# Reshaping a nanobody against a HECT domain-containing protein

The target was a HECT domain-containing protein from Guillardia theta.

Target sequence: MLSVFSPEEMQQKLWSDLQWDEIKLEKIVRPGPMWPEDKEQINWLRKEMLAMDMPQRRAFIKFVTASVCMPPEENPIIVHPQVTSRKDMEDWDRKLPTCRTCANYLYLPPYSSHLILQERLGKAIWEEHIAFD

Starting nanobody, numbered sequentially along the chain: QVQLVETGGGLVQPGGSLKLSCAASGSIDSINVMGWYRQAPGKQRELVATMIGDRPKISEDSVKGRFTISRDNAKNTVYLQMNSLKPEDTAVYYCNAANTDKDFEEYWGQGTQVTVSS

Backbone model:
Amino acid sequence: MLSVFSPEEMQQKLWSDLQWDEIKLEKIVRPGPMWPEDKEQINWLRKEMLAMDMPQRRAFIKFVTASVCMPPEENPIIVHPQVTSRKDMEDWDRKLPTCRTCANYLYLPPYSSHLILQERLGKAIWEEHIAFD
Amino acid sequence: QVQLVETGGGLVQPGGSLKLSCAASGSIDSINVMGWYRQAPGKQRELVATMIGDRPKISEDSVKGRFTISRDNAKNTVYLQMNSLKPEDTAVYYCNAANTDKDFEEYWGQGTQVTVSS
Repeated sequence: MLSVFSPEEMQQKLWSDLQWDEIKLEKIVRPGPMWPEDKEQINWLRKEMLAMDMPQRRAFIKFVTASVCMPPEENPIIVHPQVTSRKDMEDWDRKLPTCRTCANYLYLPPYSSHLILQERLGKAIWEEHIAFD
Repeated sequence: QVQLVETGGGLVQPGGSLKLSCAASGSIDSINVMGWYRQAPGKQRELVATMIGDRPKISEDSVKGRFTISRDNAKNTVYLQMNSLKPEDTAVYYCNAANTDKDFEEYWGQGTQVTVSS
């Protein structure tokens, strides 16, 4: 049919999809409905995403969406609190984030601090991405 | 139990430098994350820098290039080197440590005041 002008233009389009700022993150990373009011975990997550270098951004997107492209605004990453039905809120810090990639859902424990979230998120991304235990 | 002792805070003029130290003692065998938060008056406590194992990270954009986190050979002490200090760096700086392998307990120091003023 029509020939494309340049493979480089196609590669740049795919590559640039992982460029995000605060405004973009508010559109493509959204809290699910079950968060207790004013929980800071969503803000901590977005701060962590802003600080990611490009390899980390690729790993995070693959972890949540199973894709190499940034999700479109009409199918954003929805962040749900990963809670047990019961009881022991201290146990939430032990858990790693999980996901349902078919839905772009990230299940994020309501971690007690930003530092814990930073460590747990990094561990989940690298272990899921790199190592097979 | 784990105790964290911060030292190195004080009053300094703009453009000056300070080096904060945080020494951990007690049941520290599995402490694998240490870091620095700060809290200015009337503001929320914010994460500044973290040492996860031997991997440093600056988490606050306004201090990139000016602050460095490091660890000595004992792994029980982390340092925050703060250069080119500005009045907006004035805050209480808190050391924080955690075990993220087993019990996930967090420990906090008492804080050390850093004041940047002429």

All structures and binding outcomes here were computed, not measured.

## Design 1

The nanobody CDR3 replacements T100N, K102E and F104N sharply reduced predicted binding. In the starting design, T100 hydrogen-bonded to target E119 and R120, the K102 backbone bonded to target R94, and F104 rested against target D93, R94 and R120. The variant had no reliable pose. Losing the large phenyl ring was a plausible cause, though the three effects could not be separated.

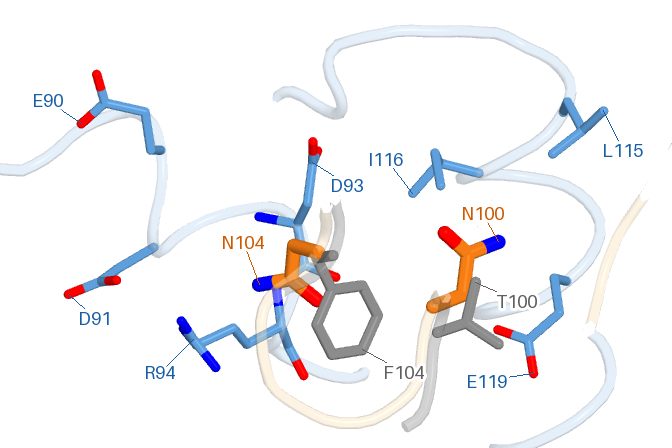
F104N and T100N laid onto the incumbent's pose near target D93, R94 and E119, with old side chains gray, new ones orange and target residues blue. Throughout, dashed lines are the polar contacts of just the one model drawn; the text goes by what most predictions agree on, which may be fewer bonds.

## Design 2

F104Y alone underperformed the incumbent, still the starting design, by a wide margin in silico. Tyrosine keeps the ring but adds a hydroxyl, which needs room and a hydrogen-bond partner. The surface formed by target D93, R94 and R120 may have preferred a nonpolar ring, but no dependable pose emerged to show why.

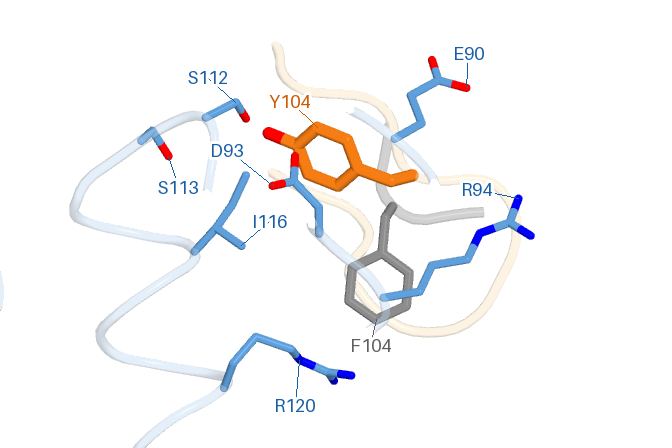
F104Y beside target D93, R94 and R120.

## Design 3

With F104Y and E106Q together, the modelled interface deteriorated. E106, also in CDR3, had hydrogen-bonded to target S113 and leaned on I116; glutamine offered the same reach without the charge. The loss was milder than with F104Y alone, hinting at some compensation, although the pose remained uncertain.

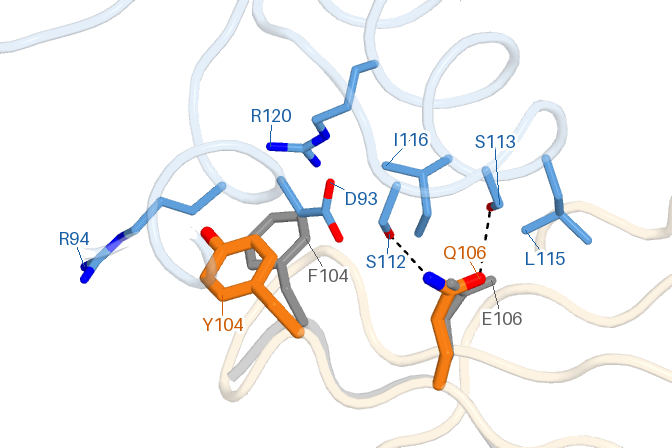
E106Q and F104Y near target R94, S113, I116 and R120.

## Design 4

Pairing K57R with F104Y was predicted to be severely damaging. K57, in CDR2, had formed a salt bridge with target E48, which arginine could in principle preserve. The complex could not be modelled with confidence, and the tyrosine alone was enough to account for a loss this large.

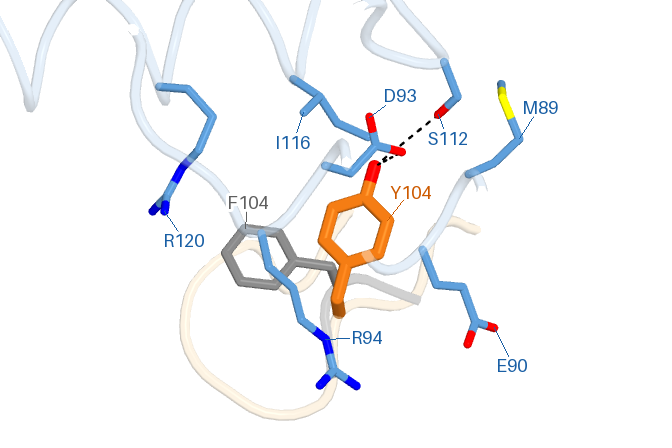
F104Y with target E90, D93, R94 and R120.

## Design 5

D103W with F104Y made the modelled interaction much weaker. The nanobody's D103 had only grazed target R94. Tryptophan removed a negative charge near that arginine and added considerable bulk, but with F104Y present and no trustworthy pose, its own effect was unknown.

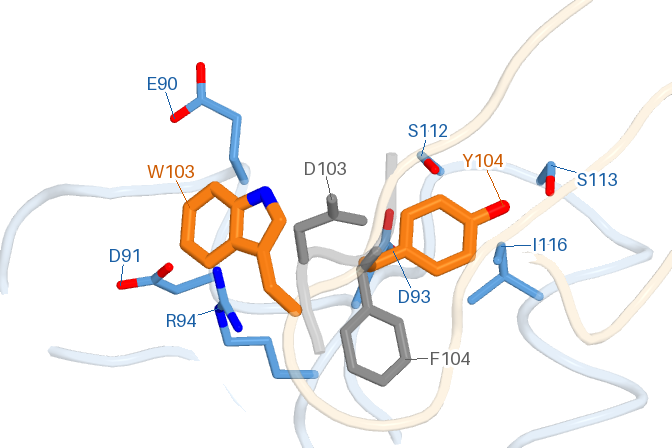
D103W and F104Y overlaid on the incumbent's pose near target D91, D93 and R94.

## Design 6

Predicted binding fell steeply with I52Y, R55K and T100D. In CDR2, I52 had packed against target E119, while R55 just brushed target W126. Aspartate at 100 put a negative charge where threonine had hydrogen-bonded to E119, so repulsion was a reasonable suspicion. Tyrosine might also have crowded that glutamate. No reliable pose was available to check either idea.

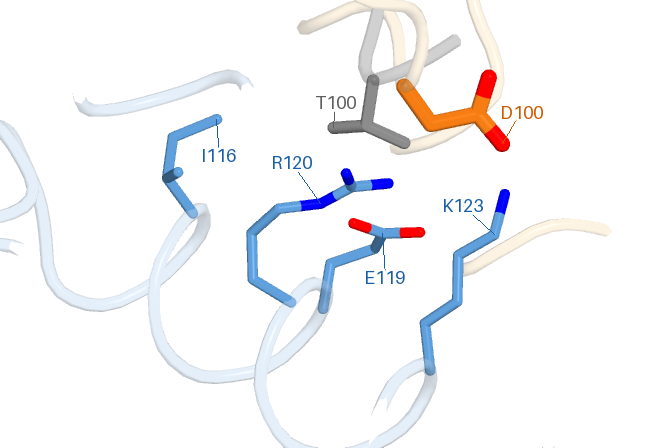
T100D placed on the incumbent's pose beside target E119, R120 and K123.

## Design 7

G35N, T50A and K57R together greatly underperformed in silico. G35, in CDR1, had sat at the edge of target L115, where a new side chain might not fit. T50, in CDR2, had packed on that leucine and hydrogen-bonded to target Q118, a bond an alanine side chain cannot make. The pose was uncertain, so neither these changes nor arginine facing target E48 could be singled out.

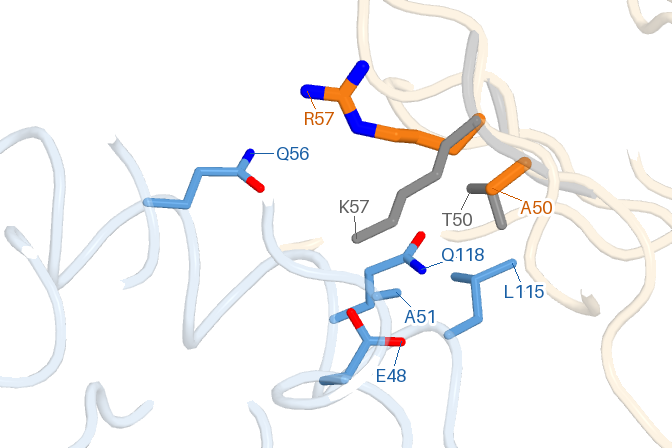
K57R and T50A superimposed on the incumbent's pose near target E48, L115 and Q118.

## Design 8

The modelled interface deteriorated badly with N96D, T100A and D103E, all in CDR3. N96 had lain against target L115, an unfavorable neighbor for a charge, and alanine at 100 removed the hydroxyl available to target E119. The longer acid at 103, near target R94, looked milder. Without a credible pose, these explanations remained inferences.

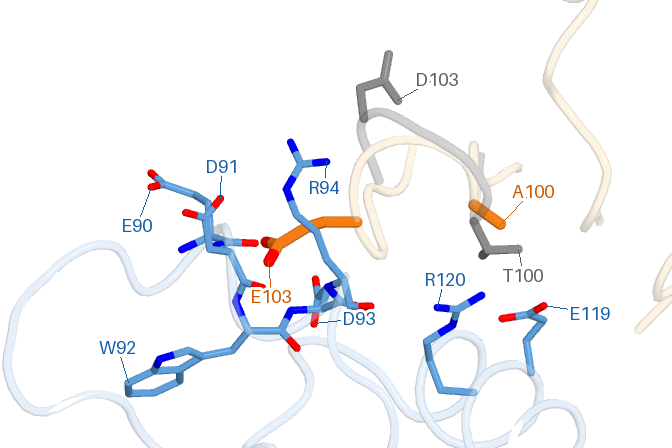
T100A and D103E mapped onto the incumbent's pose near target R94, E119 and R120.

## Design 9

E106Q on its own improved predicted binding. Glutamine kept the hydrogen bond to target S113 and the packing on I116, and added a bond to S112 in the same target loop. An amide can both donate and accept hydrogen bonds, which probably suited the two serines better than a carboxylate did. This design became the incumbent.

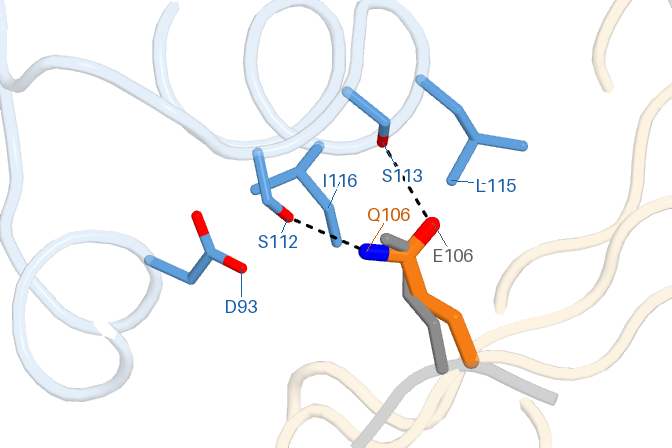
E106Q beside target S112, S113 and I116.

## Design 10

Adding N96R and D103T to the incumbent made the modelled interaction far weaker, with no dependable pose. Arginine brought a long, charged side chain to the contact with target L115, while threonine removed the acid near target R94. Both charged replacements at 96 had now appeared in much weaker designs, consistent with a site that disfavors charge, though neither was tested alone.

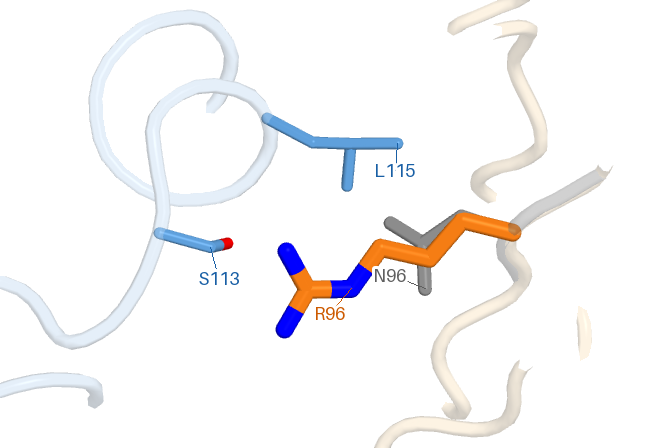
N96R laid onto the incumbent's pose near target S113 and L115.

## Design 11

The combination of V33A and K102N outperformed the incumbent in silico. In CDR1, the smaller A33 kept valine's contact with target L115 but no longer reached E119. N102 retained the hydrogen bond to target R94, which used the nanobody's backbone.

Packing around target L115 shifted: the nanobody's I52 gained it, while Y37, L47 and N96 lost it. These contacts did not clearly explain the gain or which replacement caused it. Both were carried forward alongside E106Q.

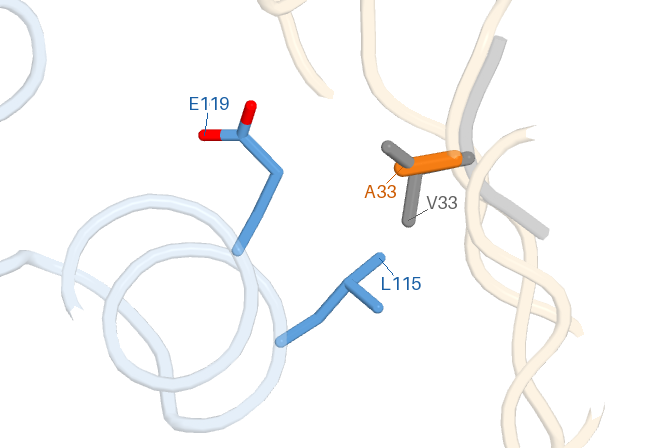
V33A next to target L115 and E119.

## Design 12

F104Y, made on the new incumbent, was predicted to be highly damaging. This time a pose was obtained: tyrosine kept the packing on target D93, R94 and R120 and even added a hydrogen bond to R120. The contacts therefore did not explain the loss. Stripping water from the hydroxyl may have cost more than the new bond repaid.

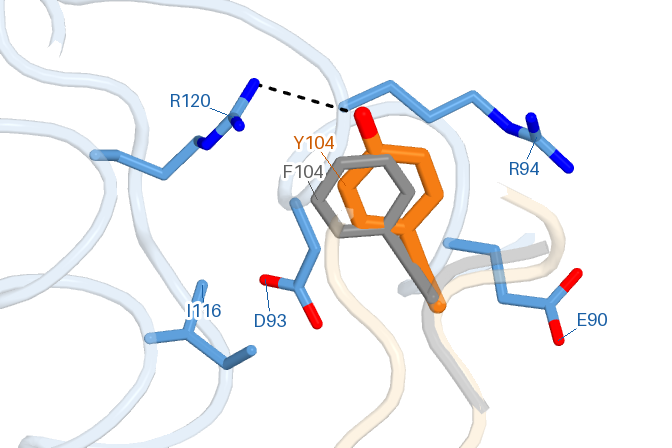
F104Y among target D93, R94, I116 and R120.

## Design 13

I58T and D101P greatly reduced predicted binding and left the pose unresolved. I58, in CDR2, had only skimmed target A51, and D101, in CDR3, had made marginal contact with target K123. Such light contacts explained little. Proline might have distorted the loop carrying T100 and F104, or I58 might have helped support the nanobody's fold.

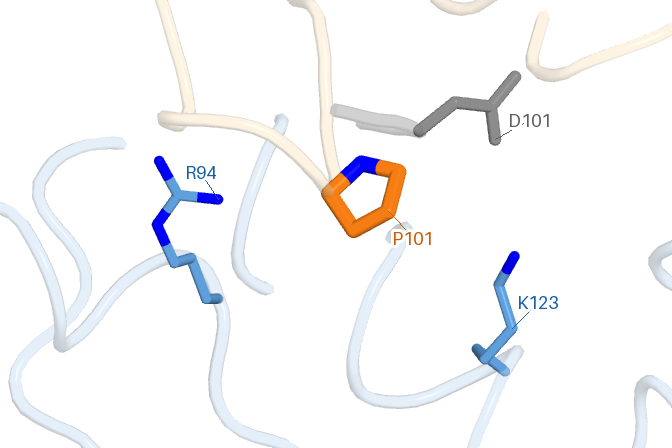
D101P overlaid on the incumbent's pose near target R94 and K123.

## Design 14

K57R alone left predicted binding essentially unchanged. Arginine preserved the salt bridge to target E48, packed against A51 and Q118, and hydrogen-bonded to Q118. Meanwhile the nanobody's S59 lost its own bond to Q118, so gain and loss may have cancelled. The incumbent kept its lysine.

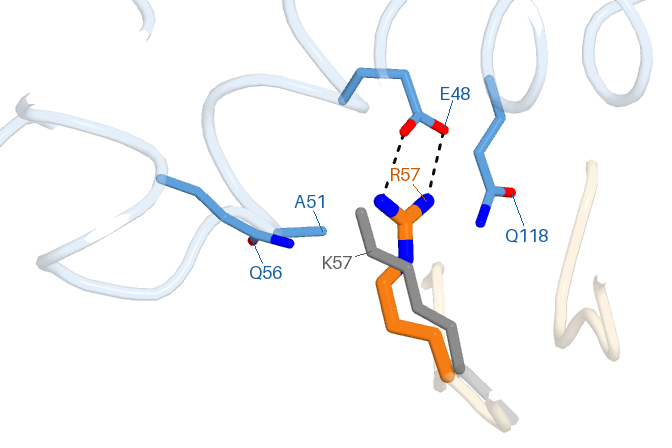
K57R with target E48, A51 and Q118.

## Design 15

S59V, A98V and N102R were together predicted to be advantageous. In CDR3, A98 had scarcely reached target L115 and I116, whereas valine packed against both. R102 kept the backbone bond to target R94. In CDR2, V59 gave up serine's hydrogen bond to target Q118 for light contacts with E48, A51, H114 and Q118.

Fuller hydrophobic packing at 98 was an attractive explanation, but no variant isolated it. All three replacements were kept.

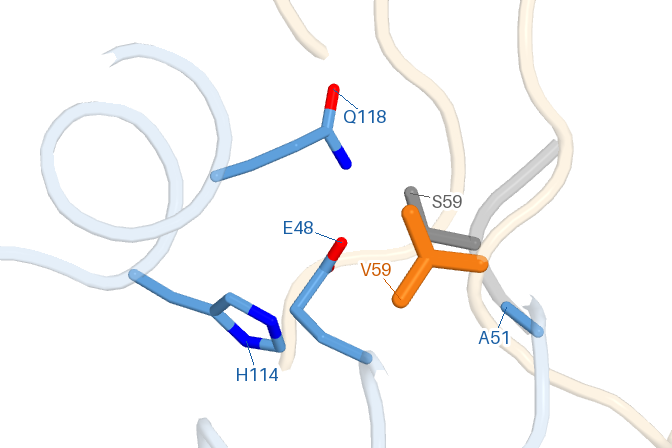
S59V near target E48, A51, H114 and Q118.

## The final nanobody

Design 15 was the best overall. Carrying V33A, S59V, A98V, K102R and E106Q relative to the start, it far outperformed the starting nanobody in silico and had a confidently predicted interface.

Final sequence: QVQLVETGGGLVQPGGSLKLSCAASGSIDSINAMGWYRQAPGKQRELVATMIGDRPKIVEDSVKGRFTISRDNAKNTVYLQMNSLKPEDTAVYYCNAVNTDRDFEQYWGQGTQVTVSS

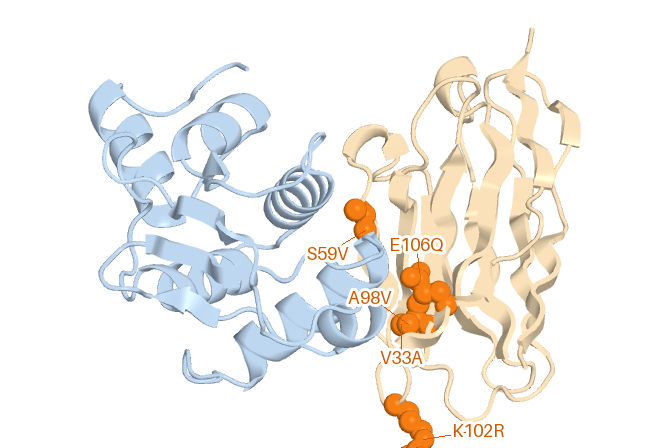
The final complex, with the target pale blue, the nanobody pale orange and side chains that differ from the start as orange spheres.

## What this target wants from a binder

The predictions favored close, uncharged packing on the target helix bearing L115 and I116. Nanobody A33, T50, I52 and V98 surrounded L115, while framework Y37 hydrogen-bonded to its backbone and L47 rested on target H114. Threonines at 50 and 100 supplied hydrogen bonds to target Q118 and E119.

The clearest preferences were in CDR3: phenylalanine over tyrosine at 104, against target D93, R94 and R120, and glutamine over glutamate at 106, facing target S112 and S113. Position 102 bonded through its backbone and accommodated lysine, asparagine or arginine. Charge pairing completed the interface, with lysine or arginine at 57 meeting target E48, and framework E46 and E60 meeting target K47.

Above all, the predictions argued against tyrosine at 104, even with its extra hydrogen bond. More tentatively, since these changes came only in combinations, they disfavored charge at 96, replacing the threonine at 50 or 100, a side chain at 35 and proline at 101.